Mutation by mutation: fitting a minibinder to a poly A polymerase head domain

The residue that stands out at this site is an arginine on a target helix, directly after a second arginine and four positions before a lysine. That makes one side of the site strongly basic, while proline, leucine and phenylalanine nearby offer greasy surface. The target is the poly A polymerase head domain-containing protein from Liquorilactobacillus satsumensis, and the binder is a 69-residue minibinder. Each effect below rests on an interface score from a structure prediction model; the structures are modelled too, and nothing was measured.

Target sequence: MQYEKELITLVKRTPEFTEIFHILDSYQLGKALICGGALRDLVWNTLSKQPTSLLRGNIDVLYGDSAETYEQLLTRRALLGQCHSKYLWNLQNVVLNNSQTRQPFGKTPEEALTTLPETCSAVAITFEAGTFKILAPFGLQDLFNMEVHPTPRFIKDSDLLNQFKRRSALKGWEQRWPVTFFAD
Starting binder sequence: MTEEEREHLEKLEELLEEYPESNFLRKLYYRVKYEGEEMTDEEKDFIEDLVKEENNGENKYYAILFIDS

Predicted structure:
């Protein structure tokens, strides 16, 4: 996959990722995916020679835990927020979210990644046996070229494409980074 | 608070009851309720769309609801 080695190099040079995965492992979330803005912002800040920090945005954590109840999720969220307040945790248990919605987020964390609005956001890392691994169902090319494209799910449905456009306007990414938007 | 603003806040509270794990809804609720900020027109429109989809028995915006970054 093009740019895979570059992204792994950036992640390895960012000590917060190792810290985050060690914290997650202590809550039995060691196999979770870190996705979305944490990786996207790291790449765009690096390419535009801006400071990199995982402390200013959400840490989006996708996982599947069929044994977790809603109360256990609230407890896990509260403990992370209290004991590790350095990070803005966004815990998303795909299995639990699916039981609470009529339009599920996907059956696995990997599937949920494909449902995100932008190809540049549909990027994740895992940490297994001391090794970072990249998941990018649509590749890394749009991310590294600083291009904002809707994912196939958002192209196929006119309501979703309108929401992609509305979200792009609200995010204002072009004010921080030299990104180009595509609506097709 | 205006009547329009009260109406949208009520809708947001109802949506948050249905989607308590939504990062988008939680962040928006905190901003409006505890920081006293107004919803933008785009946020109000999104809330209206969510109510329509909920009444339809499905919500296709779940990716935005849960992964907002």
């Amino acid at each position: 996959m093009q740019y895979e080695k570059e992204l792994i190099t950036l992640v390895k040079r960012t000590p917060e990722f190792t810290e985050i995965f060690h914290i997650l492992d202590s809550y039995q979330l060691g196999k979770a995916l870190i996705c979305g803005g944490a990786l996207r912002d790291l790449v765009w800040n690096t390419l535009s020679k801006q400071p990199t920090s995982l402390l200013r945005g959400n840490i989006d954590v996708l996982y599947g835990d069929s044994a977790e109840t809603y109360e256990q999720l609230l407890t896990r969220r509260a403990l992370l927020g209290q004991c590790h307040s350095k990070y803005l945790w966004n815990l998303q248990n795909v299995v639990l979210n699916n039981s609470q919605t009529r339009q599920p987020f996907g059956k696995t964390p990997e599937e949920a990644l494909t449902t995100l609005p932008e190809t540049c956001s549909a990027v994740a890392i895992t940490f297994e046996a001391g090794t970072f691994k990249i998941l990018a169902p649509f590749g890394l090319q749009d991310l590294f070229n600083m291009e904002v494209h809707p994912t196939p799910r958002f192209i196929k449905d006119s309501d979703l494409l309108n929401q992609f456009k509305r979200r792009s306007a609200l995010k204002g990414w072009e004010q921080r980074w030299p990104v180009t938007f595509f609506a097709d | 608070m205006t009547e329009e603003e009260r109406e949208h806040l009520e809708k947001l509270e109802e949506l948050l009851e249905e989607y308590p794990e939504s990062n988008f809804l939680r962040k928006l609720y905190y901003r409006v309720k505890y920081e006293g900020e107004e919803m933008t027109d785009e946020e109000k429109d999104f809330i209206e769309d969510l109510v329509k989809e909920e009444n339809n028995g499905e919500n296709k915006y779940y990716a935005i609801l849960f992964i907002d970054s």

The arginine is Arg167, its neighbor is Arg166 and the lysine is Lys171. In the starting model, the binder's Asp68 formed salt bridges with Arg167 and Lys171, Tyr62 lay against Pro104 and Phe105, and Ile67 packed on Leu116. This was the first template. Each design below was compared with the template of the moment, which was replaced only when a design beat it.

1. The first design carried F46S/E54R/I64A/D68T, and it was far inferior to the template by the score. Phe46 had packed on the target's Gln163 and Ile64 on Phe154, while Asp68 held its two salt bridges; Glu54 had no steady contact. The new model was too uncertain to read contacts from. Losing two greasy side chains and an acid that faced basic residues probably hurt, but the four mutations can't be separated. The template stayed.

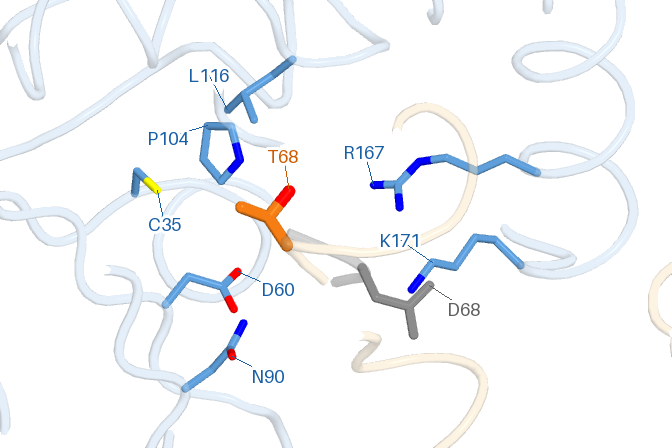
Close-up of D68T, with the old side chain gray, the new one orange and target residues including Leu116, Arg167 and Lys171 blue. In every panel, a dashed line is a polar contact in that particular model; a bond that most other predictions lack is treated as absent in the text.

2. Next came Y62K alone, and computed binding was essentially unchanged. Tyr62 had packed on the target's Gln103, Pro104, Phe105, Thr115 and Arg153, and its side chain H-bonded to Arg153 and to the backbone of Pro104. Lys62 kept only the packing on Gln103 and Pro104. The contacts don't explain why so large a loss cost so little. The template stayed.

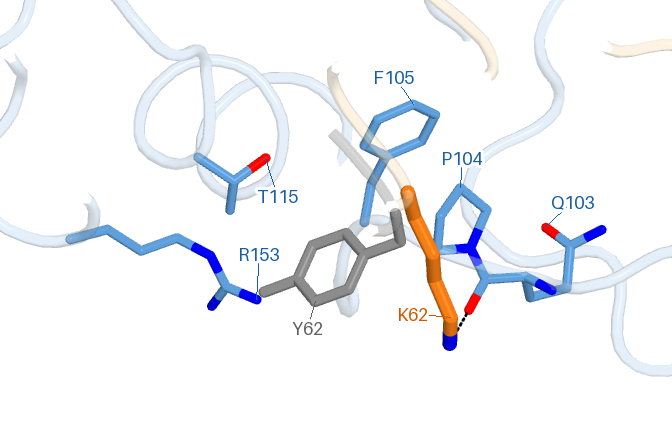
Close-up of Y62K with the target's Gln103, Pro104, Phe105, Thr115 and Arg153.

3. Y61R was less likely to bind, by the model. Tyr61 had packed on the target's Asp159, Leu160 and Gln163. Arg61 turned instead to Gln103 and Pro104, with a side-chain H-bond to the backbone of Gln103. The new polar contact apparently didn't make up for the aromatic packing that was lost. The template stayed.

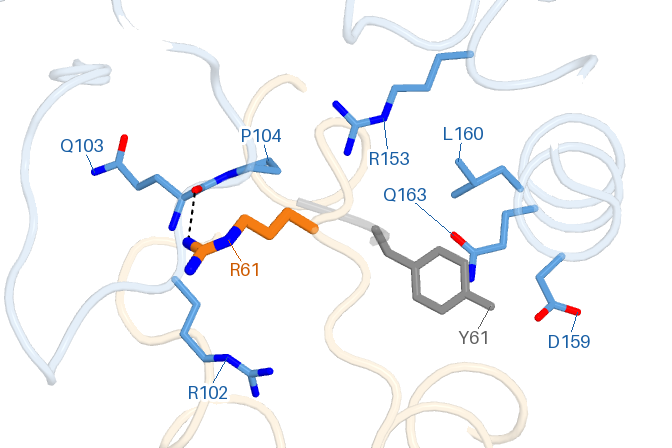
Close-up of Y61R with target residues including Gln103, Pro104, Asp159, Leu160 and Gln163.

4. The design with F66Q/I67F far outperformed the template in silico and replaced it. Phe66 had packed on the target's Gln92, Asn97, Thr101 and Phe105; Gln66 kept just a backbone H-bond to Asn90. Ile67 had packed on Asp60, Leu62, Phe105 and Leu116, whereas Phe67 reached Asp60, Leu116, Pro117, Ser121 and Arg167, and its backbone H-bonded to Arg167. The binder also shifted in its pose. The larger aromatic side chain at 67 may have helped, but the pair was not tested apart.

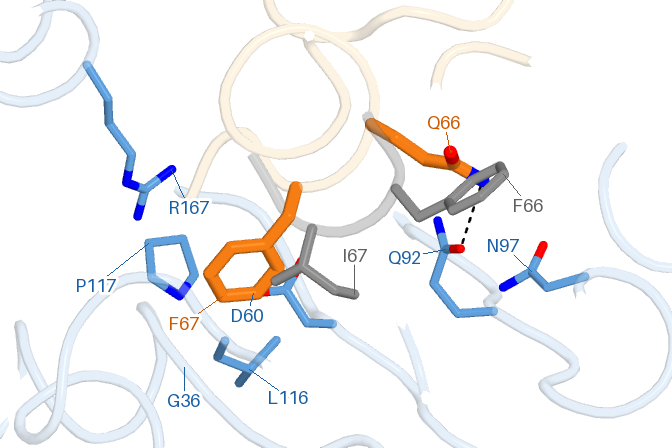
Close-up of I67F and F66Q with target residues including Asp60, Gln92, Leu116, Pro117 and Arg167.

5. N56T/D68E, made on the new template, sent computed binding sharply down. In the shifted pose, Asp68 H-bonded to the target's Asn58 and formed a salt bridge with Lys171. Glu68 kept the H-bond but not the salt bridge, and the pose moved, costing Ala63 its packing on Pro117 and Phe154. Residue 56 touched nothing steadily before or after. Glutamate has the same charge as aspartate, so its extra length may be what fits poorly. The template stayed.

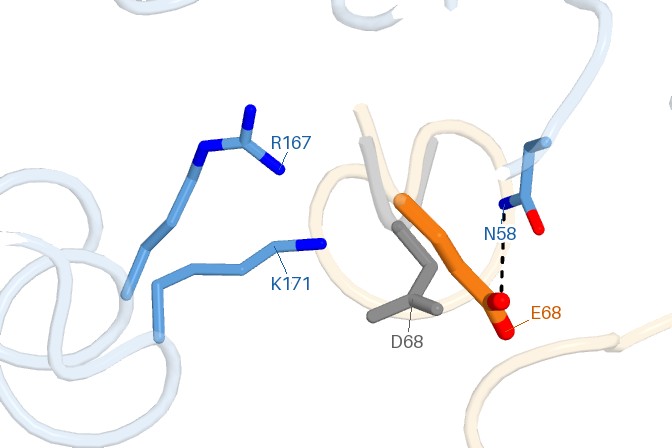
Close-up of D68E with the target's Asn58, Arg167 and Lys171.

6. I64A/D68L was far inferior by the score. Ile64 had packed on the target's Arg166, Arg167 and Leu170, but the smaller Ala64 met only Phe105. Leu68 packed on Gln92 and lost both the H-bond to Asn58 and the salt bridge with Lys171. An uncharged side chain cannot answer a lysine's charge, a likely part of the loss, though the two mutations came together. The template stayed.

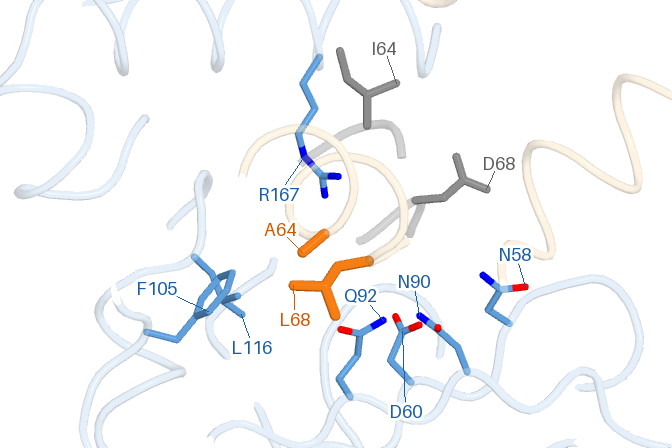
Close-up of D68L and I64A with target residues including Asn58, Gln92, Phe105 and Arg167.

7. With E21W/E42F/Y61N/Y62S, the design was much less likely to bind, by the model. Trp21 packed on the target's Tyr70 and Thr101 where Glu21 had packed on Arg77. Phe42 lost Glu42's salt bridge with Arg166, and Asn61 gained an H-bond to that same arginine. Tyr62 had packed on Pro104, Phe105 and Phe154, while Ser62 only grazed Gln163. Serine is probably too small to cover that greasy patch, but the blame is shared among four mutations. The template stayed.

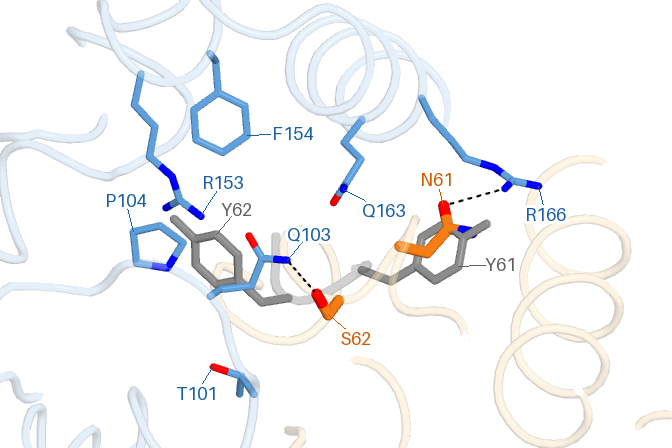
Close-up of Y62S and Y61N with target residues including Pro104, Phe154, Gln163 and Arg166.

8. F67M, a single mutation, underperformed the template in silico. Phe67 had packed on the target's Asp60, Leu116, Pro117, Ser121 and Arg167. Met67 moved to Leu170 and Lys171, its backbone H-bond passed from Arg167 to Lys171, and the pose shifted. Methionine is greasy but not aromatic, which suggests that the ring matters here. The template stayed.

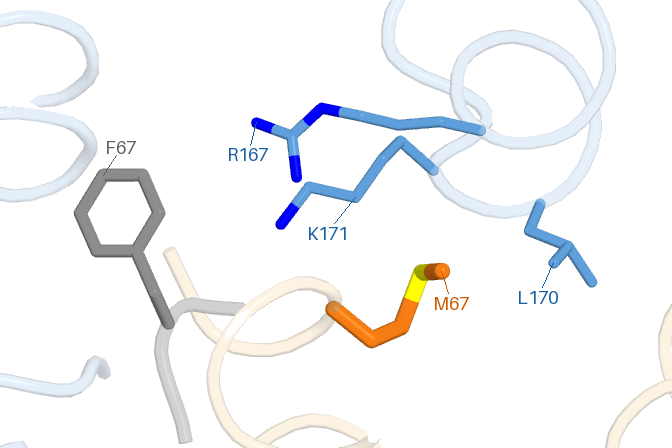
Close-up of F67M, with the old binder laid onto the new pose, showing the target's Arg167, Leu170 and Lys171.

9. Computed binding fell far with N23L/I64Y. Asn23 had H-bonded to the target's Asn58 and packed on Leu88; Leu23 only packed on Asn58. Tyr64 held on to Arg167 and picked up Gln163, but gave up Arg166 and Leu170. Leucine's side chain cannot H-bond, which may account for some of the drop; the share of each mutation is unknown. The template stayed.

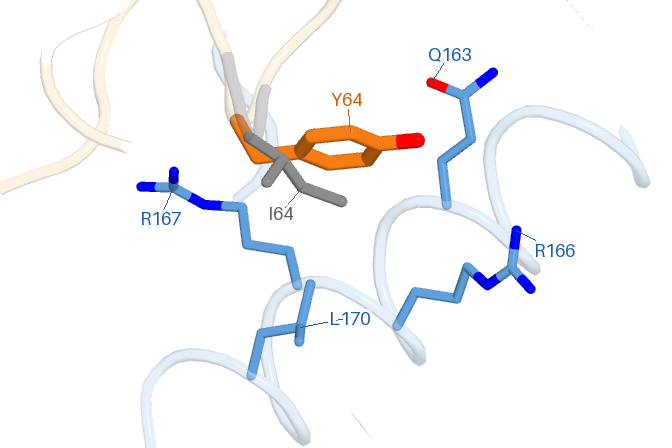
Close-up of I64Y with the target's Gln163, Arg166, Arg167 and Leu170.

10. D45Q/F46D/G57S/A63R was far inferior to the template by the score. Phe46 had packed on the target's Arg166 and Leu170, and Ala63 on Pro117, Phe154 and Gln163. Asp45 had only brushed Arg166, and Gly57 had no steady contact. Again the model was too uncertain to show new contacts. A charged aspartate in place of a greasy phenylalanine, and an arginine added beside a basic surface, are both plausible causes. The template stayed.

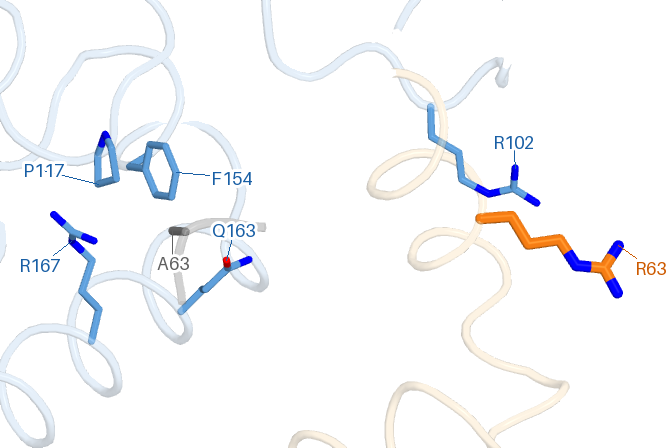
Close-up of A63R, with the variant laid onto the earlier design's pose, showing the target's Arg102, Pro117, Phe154, Gln163 and Arg167.

11. N59G, on its own, far underperformed in silico. Asn59 had made only slight contact with the target's Arg102 and Gln163, and Gly59 made equally slight contact with Thr101 and Gln103. The larger change was elsewhere: the pose shifted, and Lys60 and Tyr62 lost their backbone H-bonds to Gln163. Glycine is flexible and tends to loosen a helix, a possible reason. The template stayed.

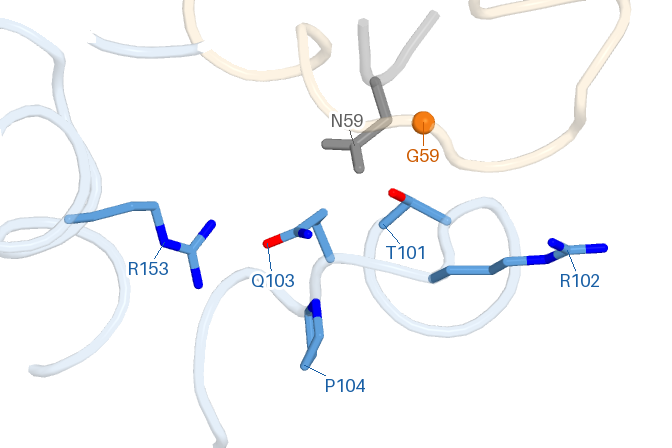
Close-up of N59G with the target's Thr101, Arg102, Gln103, Pro104 and Arg153.

12. E43N was inferior by the score. Both Glu43 and Asn43 merely grazed the target's Leu170, so the contacts don't explain the drop. The lost negative charge, near a helix rich in basic residues, is one possibility. The template stayed.

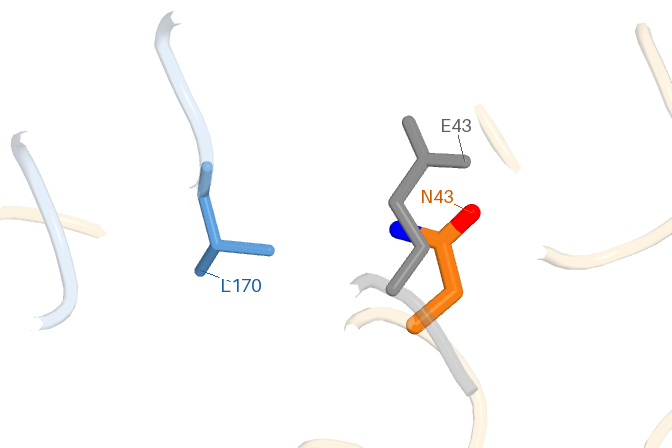
Close-up of E43N with the target's Leu170.

13. S69G was more likely to bind, by the model, and became the template. Ser69 had H-bonded to the target's Asp60 through its side chain and to Arg167 through its backbone. Gly69 has no side chain to offer, yet its backbone H-bonded to Arg40 and Lys171. Glu21 also gained an H-bond to Tyr70, and Asn23 one to Arg77. The serine's polar side chain was evidently dispensable in this model.

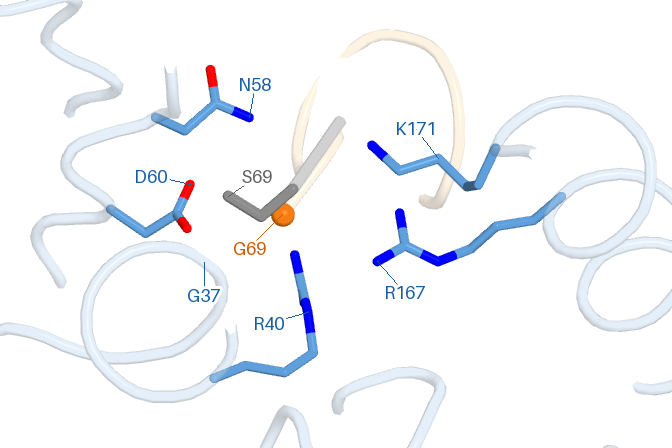
Close-up of S69G with target residues including Arg40, Asp60, Arg167 and Lys171.

14. The design with E42V/E58Q/A63Y/Q66F raised computed binding and became the template. Ala63 had packed on the target's Pro117, Phe154 and Gln163. Tyr63 kept those, added Pro104 and Leu116, and its side chain H-bonded to Arg153 and to the backbone of Thr115. Val42 packed on Ala169 and Leu170, which Glu42 had only skimmed. Gln58 lost a faint touch on Arg102, and Phe66 kept the backbone H-bonds to Asn90 and Gln92. Tyr63, both aromatic and polar, shows the largest gain in contacts, but the credit belongs to the set.

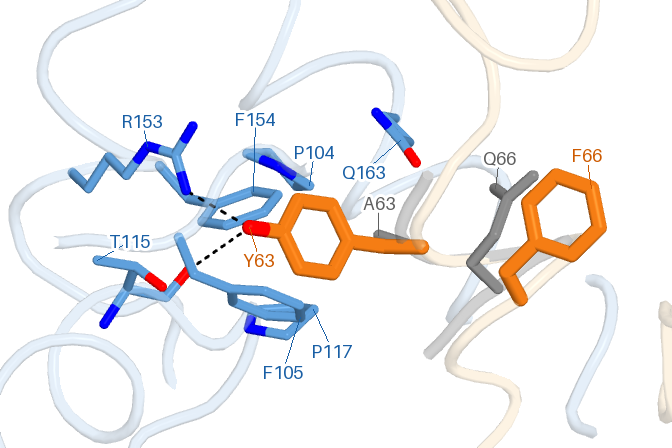
Close-up of A63Y and Q66F with target residues including Pro104, Thr115, Pro117, Arg153 and Phe154.

15. N59H/Y62L left the score about where it was. Tyr62 had H-bonded to the target's Gln92 and packed on Pro104 and Phe105; Leu62 kept only Pro104 and the backbone H-bond to Gln163. Residue 59 had no steady contact either way. Tyr63 gained packing on Phe105 and H-bonds to Thr115 and the backbone of Pro104, which may have offset the loss. The template stayed.

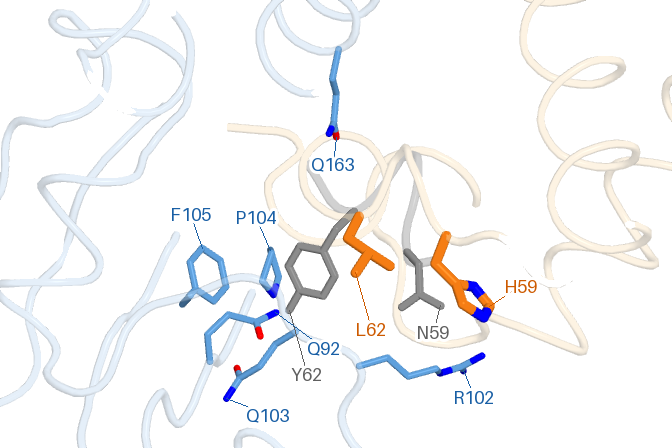
Close-up of Y62L and N59H with target residues including Gln92, Pro104, Phe105 and Gln163.

16. K27I/V42A/K60E/Y62H was far less likely to bind, by the model. Ile27 lost the H-bond that Lys27 made to the target's Asn58, and Ala42 only skimmed Ala169 and Leu170. Glu60 lost the backbone H-bond to Gln163. His62 packed on Thr101 and left Gln92, Pro104 and Phe105 behind. Smaller or more polar side chains on greasy surface may explain part of this, but no single mutation can be blamed. The template stayed.

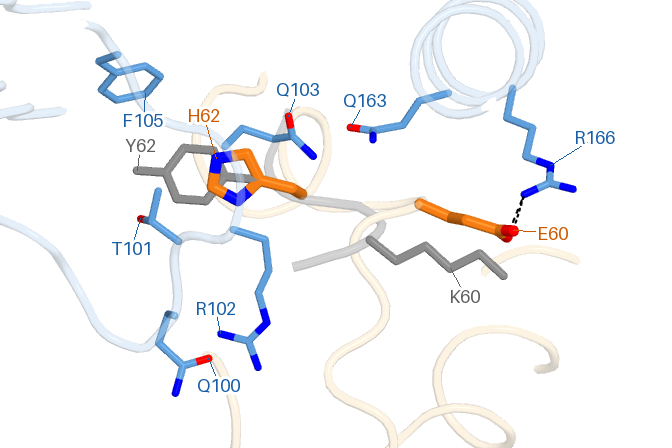
Close-up of Y62H and K60E with target residues including Thr101, Phe105, Gln163 and Arg166.

17. N59H was then tried alone, and it matched the template by the score. His59 brushed the target's Arg102, where Asn59 had no steady contact, and Tyr63 additionally packed on Phe105. With so little contact at 59, a neutral result is unsurprising. The template stayed.

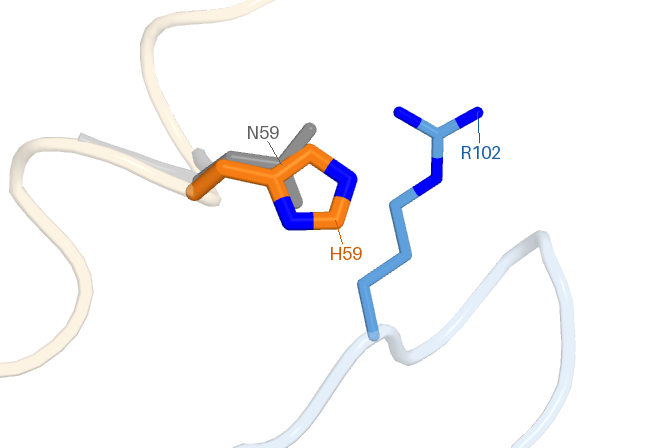
Close-up of N59H with the target's Arg102.

18. F24L/D49S/Y62F/D68S far underperformed the template in silico. Leu24 lost Phe24's packing on the target's Leu170. Ser49 and Ser68 gave up salt bridges with Arg166 and Lys171. Phe62 still packed on Pro104 and Phe105, but lost the H-bond to Gln92. Removing two acids that face basic residues is a likely contributor, though the mutations were not separated. The template stayed.

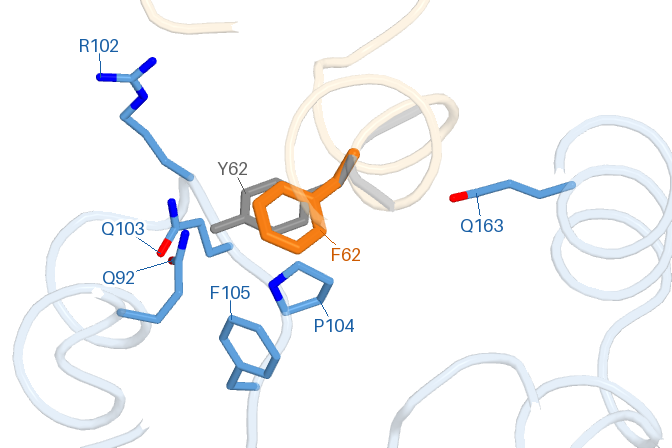
Close-up of Y62F with target residues including Gln92, Gln103, Pro104, Phe105 and Gln163.

The best design overall is therefore the one from paragraph 14, predicted to be far superior to the starting binder. It differs from the start by E42V/E58Q/A63Y/I67F/S69G, with position 66 back to phenylalanine.

Final binder sequence: MTEEEREHLEKLEELLEEYPESNFLRKLYYRVKYEGEEMTDVEKDFIEDLVKEENNGQNKYYYILFFDG

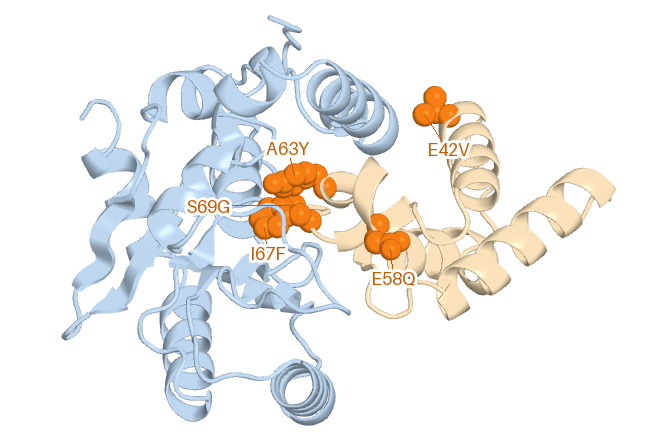
The whole final complex, with the target pale blue, the binder pale orange and the side chains that differ from the start shown as orange spheres.

What does this target want from a binder? The predictions favor an acid against the basic helix: Asp68 beside Lys171 and Asp49 beside Arg166. At 68, threonine, glutamate, leucine and serine all appeared in designs that fell far, though always with other mutations. They also favor an aromatic side chain at 67, over Asp60 and Leu116, where methionine alone was worse. Tyr63, reaching Pro117, Phe154 and Arg153, came in with a set that improved the score.

Greasy side chains look right at 46 and 64, near Arg166 and Leu170, and Val42 suits Ala169 and Leu170, but the evidence there is all from combinations. Glycine served well at 69. Position 62 is more forgiving, since lysine was neutral in the original pose, and leucine was neutral alongside N59H. Position 66 remains open, because both glutamine and phenylalanine arrived in improved sets.

The things to avoid, by these predictions, are glycine at 59, arginine at 61 and the loss of Glu43. Swapping out the acids that face Arg166 and Lys171, or the greasy side chains beside them, also looks risky.